The target is a DUF1508 domain-containing protein from Acidithiobacillus ferrivorans. The site combines a few beta strands, their adjoining loops and a helix rich in acidic residues, and the binder is a 126-residue nanobody.

Target sequence: MHFSIKAIKAANKAAGQHFFDRSTMSFFQSRVCRKVTGHYFVTSERCRFDQSAKRTYTLRQVMDNGWISTVGDYGAYSTSRAAHAEAARLWDQDCLEIRQDEEADAGRWEAYTAA

Starting nanobody: QVQLVESGGGLVQAGDSLRLSCAASGRISSTYSMAWFRQAPGKEREFVAAILGKRETKYYADSVRGRFTISKDNAKNTVNLRMNSLKSEDTAIYYCAATEKRDTLRLARVDYYDYWGQGTQVTVSS

This is the structural model for those sequences.
């Protein structure tokens, strides 16, 4: 499955969540990083009321119904590189767990039918 | 059979904090994914937060952005939801749910979870 930010925005709009609402994005000074890893993407935000505040990064996931969840804590990363590294790690783990579940299901089916 | 029992609900003022707990009995292991959902009057049950199995990766609805924290206590076999900066819009019955499935794309779906608690009422007055 190949997602782009455009595809994620379209799916989210169709789902009715309006995660990318313009006034909300402006309020949090939100930016969306272009890189998408599986179903994971990264946003960054900055506190508009603290002139010394540094931009923080938040890991997101688009779900199969188009809704977007926050993965881990809001603003958990000080760099986009750290957020994207976690996205890659989680995607690798998700893919591994899906394969393990498929193997377990096949084994249960064979045991059922062998009896 | 798995049983889930929520606790910690109550009546609080806007701006207050509250901590919900969900105790699991039976064979819920650290590999189960656990979630909180909520249902306000006249609305459908809505995803709040999930914590993934053994990895303990946390997922949150955008509506609770930065205000709620989900955690697991594997020693006590509980999952907790700390709710800060509560708003009247957070008023709902909060449900704990569990599944042994691992498809992270479906964590927000009600039909994804195999086990449900009976719910605990949270009321936030202004």
């Amino acid at each position: 499955m190949h997602f782009s930010i455009k595809a994620i925005k379209a799916a989210n709009k169709a789902a009715g969540q309006h995660f990318f609402d313009r006034s909300t994005m402006s309020f949090f000074q939100s930016r969306v990083c272009r890189k998408v890893t599986g179903h994971y993407f990264v946003t960054s935000e900055r506190c508009r009321f603290d002139q010394s505040a540094k931009r923080t990064y938040t890991l997101r996931q688009v779900m199969d119904n188009g809704w977007i969840s926050t993965v881990g804590d809001y603003g958990a990363y000080s760099t986009s590189r750290a957020a994207h590294a976690e996205a890659a790690r989680l995607w690798d783990q998700d893919c591994l767990e899906i394969r393990q579940d498929e193997e377990a299901d096949a084994g249960r089916w064979e045991a059922y039918t062998a009896a | 059979q798995v049983q889930l029992v929520e606790s910690g609900g109550g009546l609080v003022q806007a701006g207050d904090s509250l901590r919900l707990s969900c105790a699991a009995s039976g064979r819920i292991s650290s590999t189960y994914s656990m979630a909180w959902f909520r249902q306000a009057p006249g609305k459908e049950r809505e995803f709040v937060a999930a914590i993934l199995g053994k990895r303990e990766t946390k997922y949150y609805a955008d509506s609770v952005r930065g205000r709620f924290t989900i955690s697991k206590d594997n020693a006590k076999n509980t999952v907790n939801l700390r709710m800060n900066s509560l708003k009247s819009e957070d008023t709902a019955i909060y449900y704990c749910a569990a599944t042994e499935k691992r498809d992270t794309l479906r964590l927000a779906r009600v039909d994804y979870y195999d086990y449900w608690g009976q719910g605990t009422q949270v009321t936030v007055s202004s």

Nothing here is measured in a lab: structures and binding effects are all computational predictions. Numbering runs sequentially along each chain, not by an antibody scheme.

At the start, the nanobody's K58 and Y60 pair backbone to backbone with target G72 and T70. R55 in CDR2 reaches the acidic helix, while CDR3 gathers around target Q61 and D64. Each step makes replacements in the template, meaning the best design so far.

Step 1 is R55S+Y59F+L105E, and its predicted binding trails that of the starting template. Originally, R55 forms salt bridges with target D94 and E97, Y59 hydrogen bonds to target Y40, and L105 rests against target H39. The variant has no reliable pose, so its contacts are unknown. Losing a positive charge and adding a negative one probably suits this acidic site poorly, but no single replacement can be blamed.

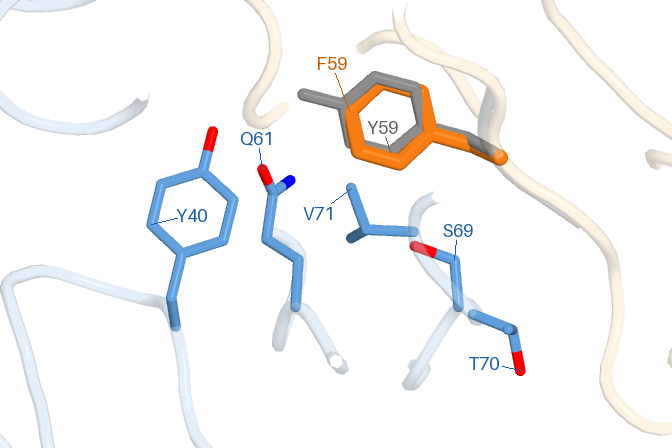
Y59F overlaid on the earlier pose, with the old side chain gray, the new one orange, and target Y40, Q61 and V71 among the blue residues. Here and below, any dashes link polar atoms that lie close in one sampled model; the text counts only contacts that most of the models share.

Step 2 brings T57I+T104P+L107E, with which the nanobody is probably a weaker binder than the template. Beforehand, T57 touches target L90, T104 hydrogen bonds to target Q61 and D94, and L107 grazes target M63. Again the variant cannot be placed with confidence. Proline removes a hydroxyl and constrains the backbone, a plausible cost, though the other replacements may matter too.

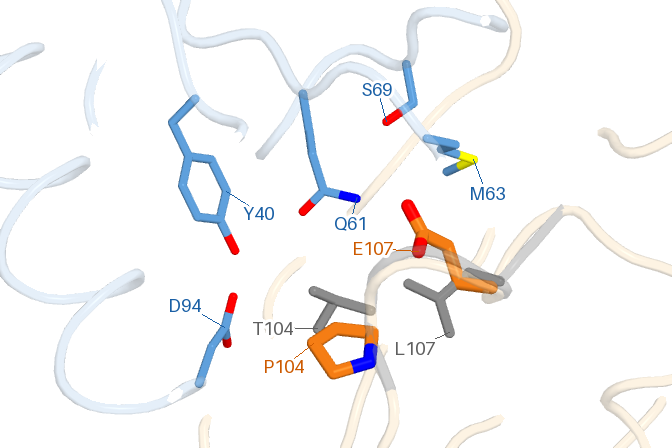
T104P and L107E overlaid on the earlier pose, with target Q61, M63 and D94.

Step 3 is Y59H, and the complex is likely much tighter than with the template. Histidine keeps this CDR2 position against target Q61 and V71, but hydrogen bonds to target S69 instead of Y40. CDR3 adjusts as well: R102 reaches target D101, and L107 takes over from A108 against target M63. The smaller polar ring may fit this arrangement better, although these modest changes hardly explain so large a gain. Y59H becomes the template.

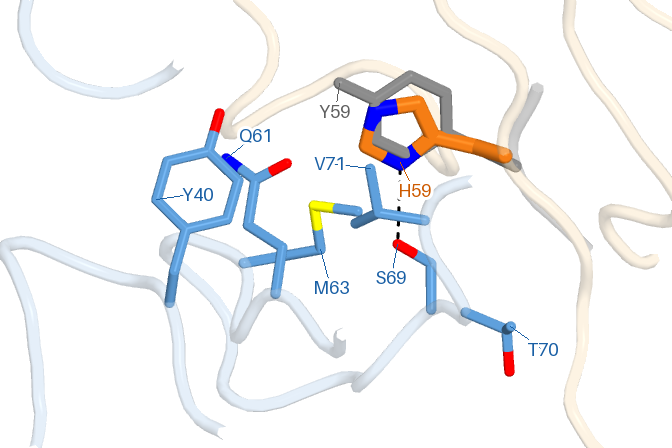
Y59H with target Y40, Q61, S69 and V71.

Step 4 is R55D+L105F+A108H, which, if tested, should come out about level with the template. The aspartate gives up both of R55's salt bridges and only brushes target R89 and L90. F105 keeps the backbone bond to target D64 and spreads beyond target H39 onto F3, V62, M63 and others. H108 trades alanine's contact with target W67 for M63, N65 and a hydrogen bond to D64. Gains in CDR3 may be cancelling a loss in CDR2, and the template stays.

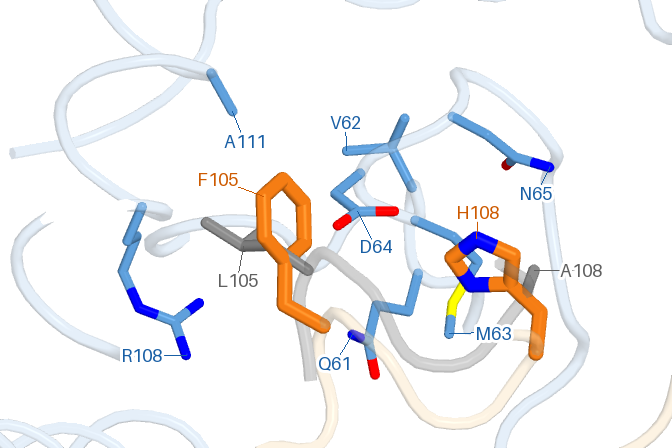
L105F and A108H with target V62, M63, D64 and N65.

Step 5 tries R55S alone, and its computed binding falls short of the template's. The arginine hydrogen bonds to target Q93 and pairs with target D94 and E97, whereas serine makes no lasting contact. It is presumably too short to reach the helix, and it offers the acids no countercharge.

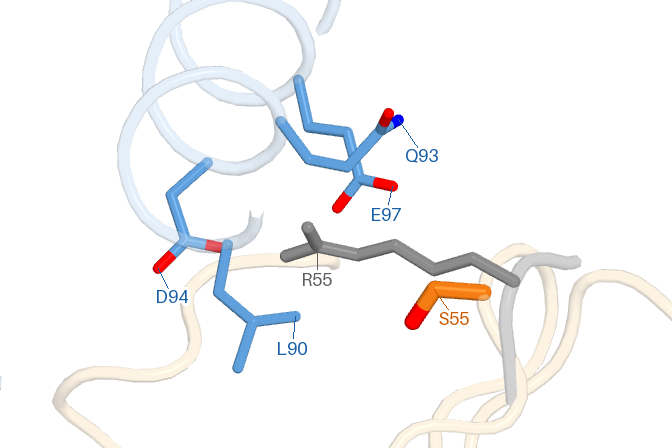
R55S with target L90, Q93, D94 and E97.

Step 6 is A108G, which probably makes a much weaker binder than the template. Alanine's methyl group lies against target W67, while glycine only skims target M63 and N65. T104 also loses a hydrogen bond to target Q61 and gains one to H39, and the R102 and L107 packing gained in step 3 disappears. Glycine's flexibility may let this version of the loop slip.

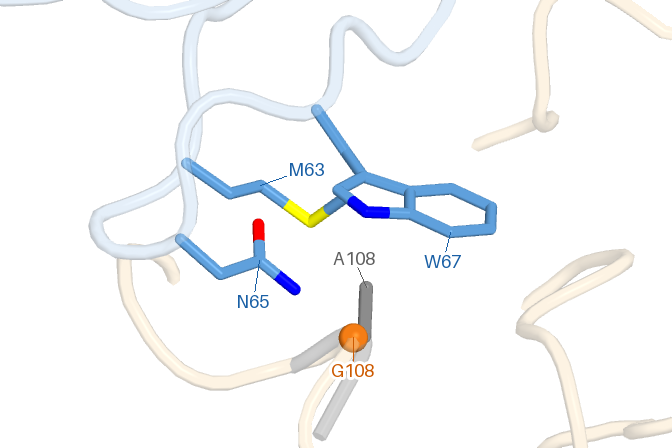
A108G with target M63, N65 and W67.

In step 7, R106N gives a complex that is likely far looser than the template's. R106 forms a salt bridge with target D64, and no dependable pose emerges for the variant. A shorter, neutral amide cannot reproduce that ion pair, which suggests the arginine helps anchor CDR3.

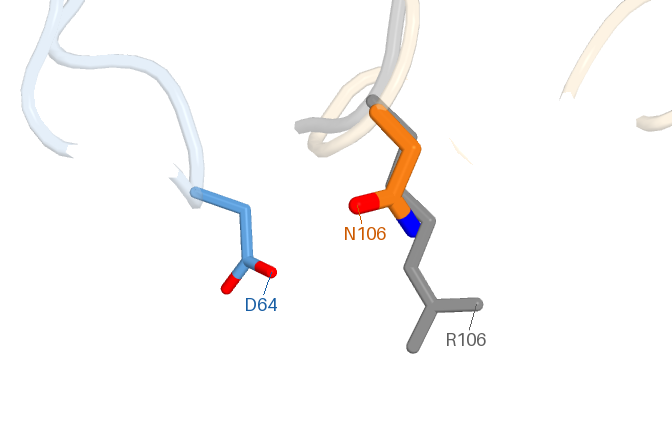
R106N with target D64.

Step 8 is R102H, which should finish behind the template in a test. The arginine lies along target E97 and D101, with a backbone hydrogen bond to the latter. Histidine scarcely reaches either. Being shorter and mostly uncharged at neutral pH, it seems a poorer partner for this acidic stretch.

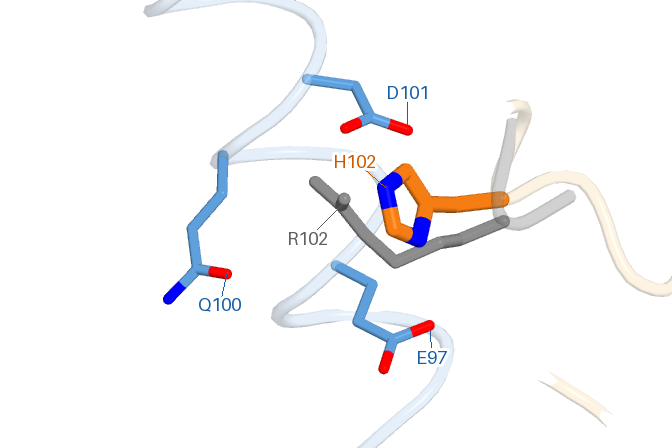
R102H with target E97, Q100 and D101.

Step 9 is T57S, and modelled binding lags far behind the template's. Threonine sits against target L90, and the serine variant finds no convincing pose. Serine keeps the hydroxyl but lacks the methyl group, so the cost may lie in hydrophobic contact or in the way a branched side chain steadies CDR2. One small contact does not fully explain the size of the drop.

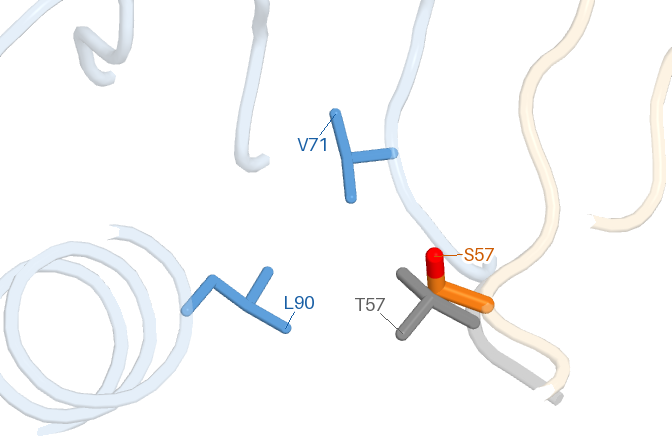
T57S with target V71 and L90.

Carrying R55D alone in step 10, the nanobody is probably a far weaker binder than the template. Its placement is uncertain, but a carboxylate where arginine paired with target D94 and E97 would be expected to repel them. The same replacement is part of the tie in step 4, which suggests that L105F, A108H or both compensate there.

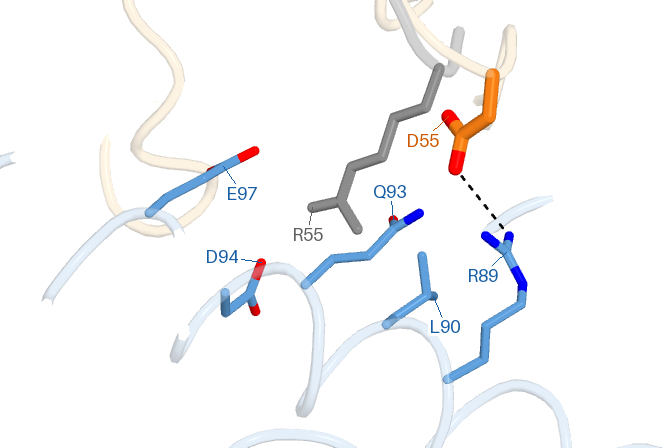
R55D with target R89, Q93, D94 and E97.

Step 11 is R55K, and this complex is likely much looser than with the template. There is no trustworthy pose to inspect. Lysine keeps the positive charge, so charge alone appears insufficient. Arginine's flat guanidinium group can donate hydrogen bonds in several directions, which may be how it engages target Q93, D94 and E97 together.

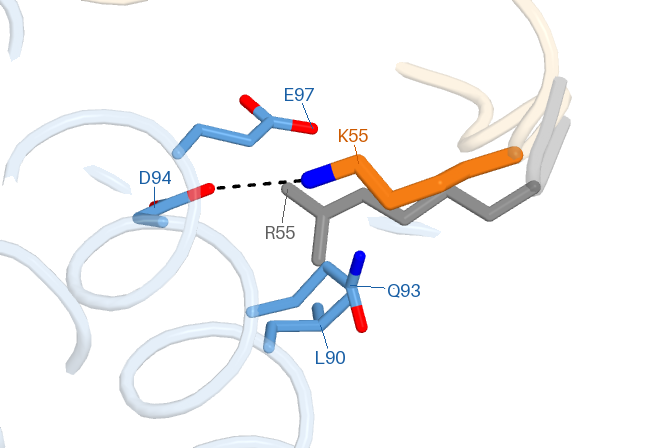
R55K with target Q93, D94 and E97.

Step 12 is R55Y, and a test should put it well behind the template. Its binding geometry is also unresolved. Tyrosine offers bulk and a hydroxyl but cannot form arginine's salt bridges. Taken with serine, aspartate and lysine, it suggests that this position needs reach, charge and hydrogen bonding geometry all at once.

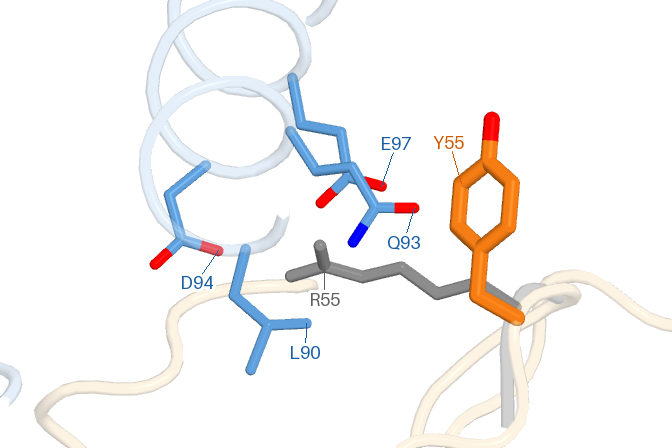
R55Y with target L90, Q93, D94 and E97.

Step 13 is D103N, whose predicted binding surpasses the template's. The aspartate has no stable partner, whereas asparagine settles against target I98. Next door, T104 gains packing against target D94, and L105 against I98. Removing a negative charge with little change in shape plausibly lets CDR3 lie closer to the acidic helix. The template now carries Y59H+D103N.

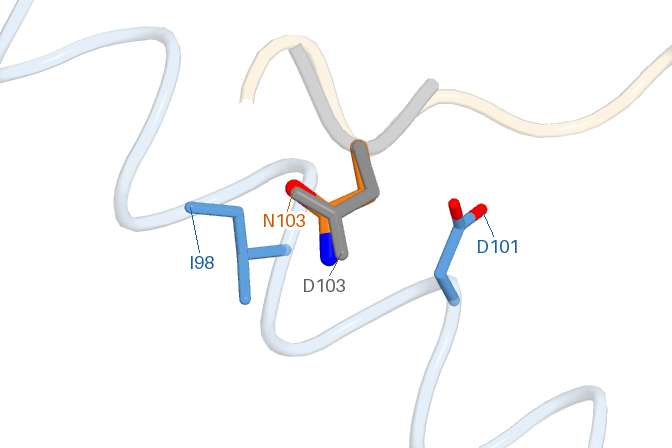
D103N with target I98 and D101.

Step 14 combines H59Y+T104S+A108G, and the result is probably a stronger binder than the template. The restored tyrosine hydrogen bonds to target Y40 in place of S69. S104 keeps threonine's hydrogen bonds to target Q61 and D94 without the packing on D94, and G108 leaves target W67 for a glancing contact with M63. Along the helix, R102 takes over the salt bridge to target E97 from R55 and loses its hydrogen bonds to target Q100 and D101, while N103 gains one to D101.

This set undoes the replacement favored in step 3 and includes the one that fares badly in step 6. Perhaps a loop carrying N103 and S104 can make use of glycine's freedom, but the individual contributions cannot be separated. The variant becomes the template.

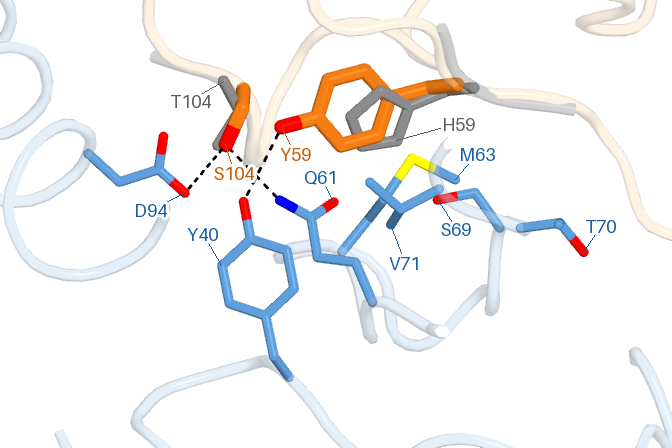
H59Y and T104S with target Y40, Q61, S69 and D94.

Step 15 is Y112L, and the complex is likely about as tight as with the template. Tyrosine touches and hydrogen bonds to target D101, while leucine has no persistent contact. R102 loses its salt bridge to target E97, and N103 its hold on target D101. In return, R55 pairs with target E97 again and the binder's K101 with target D105. These exchanges may balance out, and the template keeps Y112.

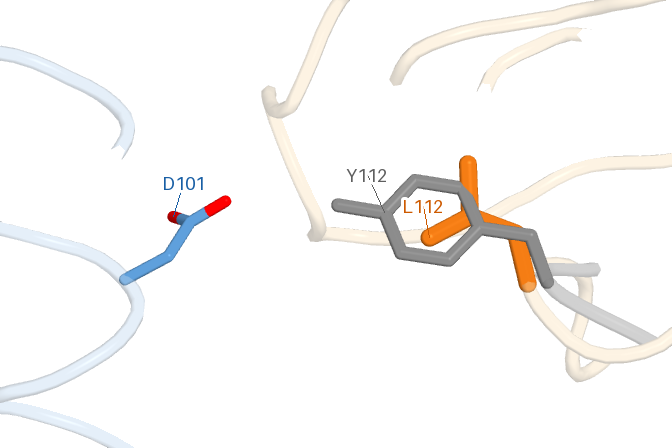
Y112L with target D101.

The best design overall is the one from step 14, which differs from the start by D103N+T104S+A108G. Its interface is modelled with confidence, and it is predicted to bind far better than the starting nanobody.

Final sequence: QVQLVESGGGLVQAGDSLRLSCAASGRISSTYSMAWFRQAPGKEREFVAAILGKRETKYYADSVRGRFTISKDNAKNTVNLRMNSLKSEDTAIYYCAATEKRNSLRLGRVDYYDYWGQGTQVTVSS

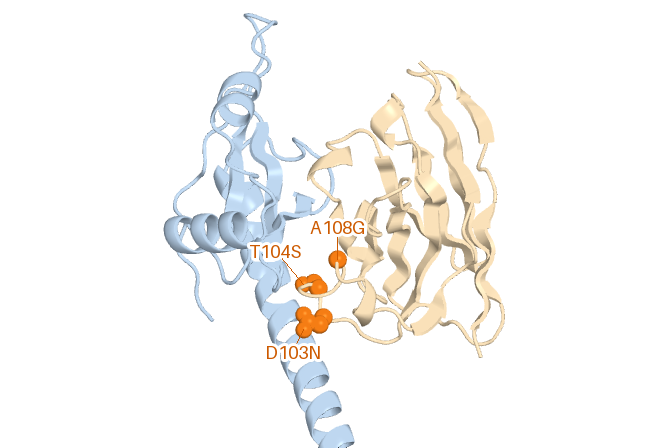
The final complex, with the target pale blue, the binder pale orange and the side chains that differ from the start as orange spheres.

For this target, the predictions favor a binder that pairs its backbone with target T70 and G72 and meets the acidic surface with arginines. They favor R55 facing target Q93 and D94, R102 beside target E97, and R106 among target D64, D101 and D105. Threonine is preferred to serine at binder position 57, against target L90. Position 59 suits a hydrogen bonding ring over target Q61 and V71, with histidine and tyrosine each appearing in an improved design. In CDR3, the models favor a neutral amide at 103 and retain a small hydroxyl side chain at 104, bridging target Q61 and D94.

The predictions argue against acidic side chains facing the helix and against replacing those arginines, even with lysine at 55. Glycine at 108 calls for care: it is strongly disfavored alone yet present in the best design, so judge it together with the replacements that accompany it.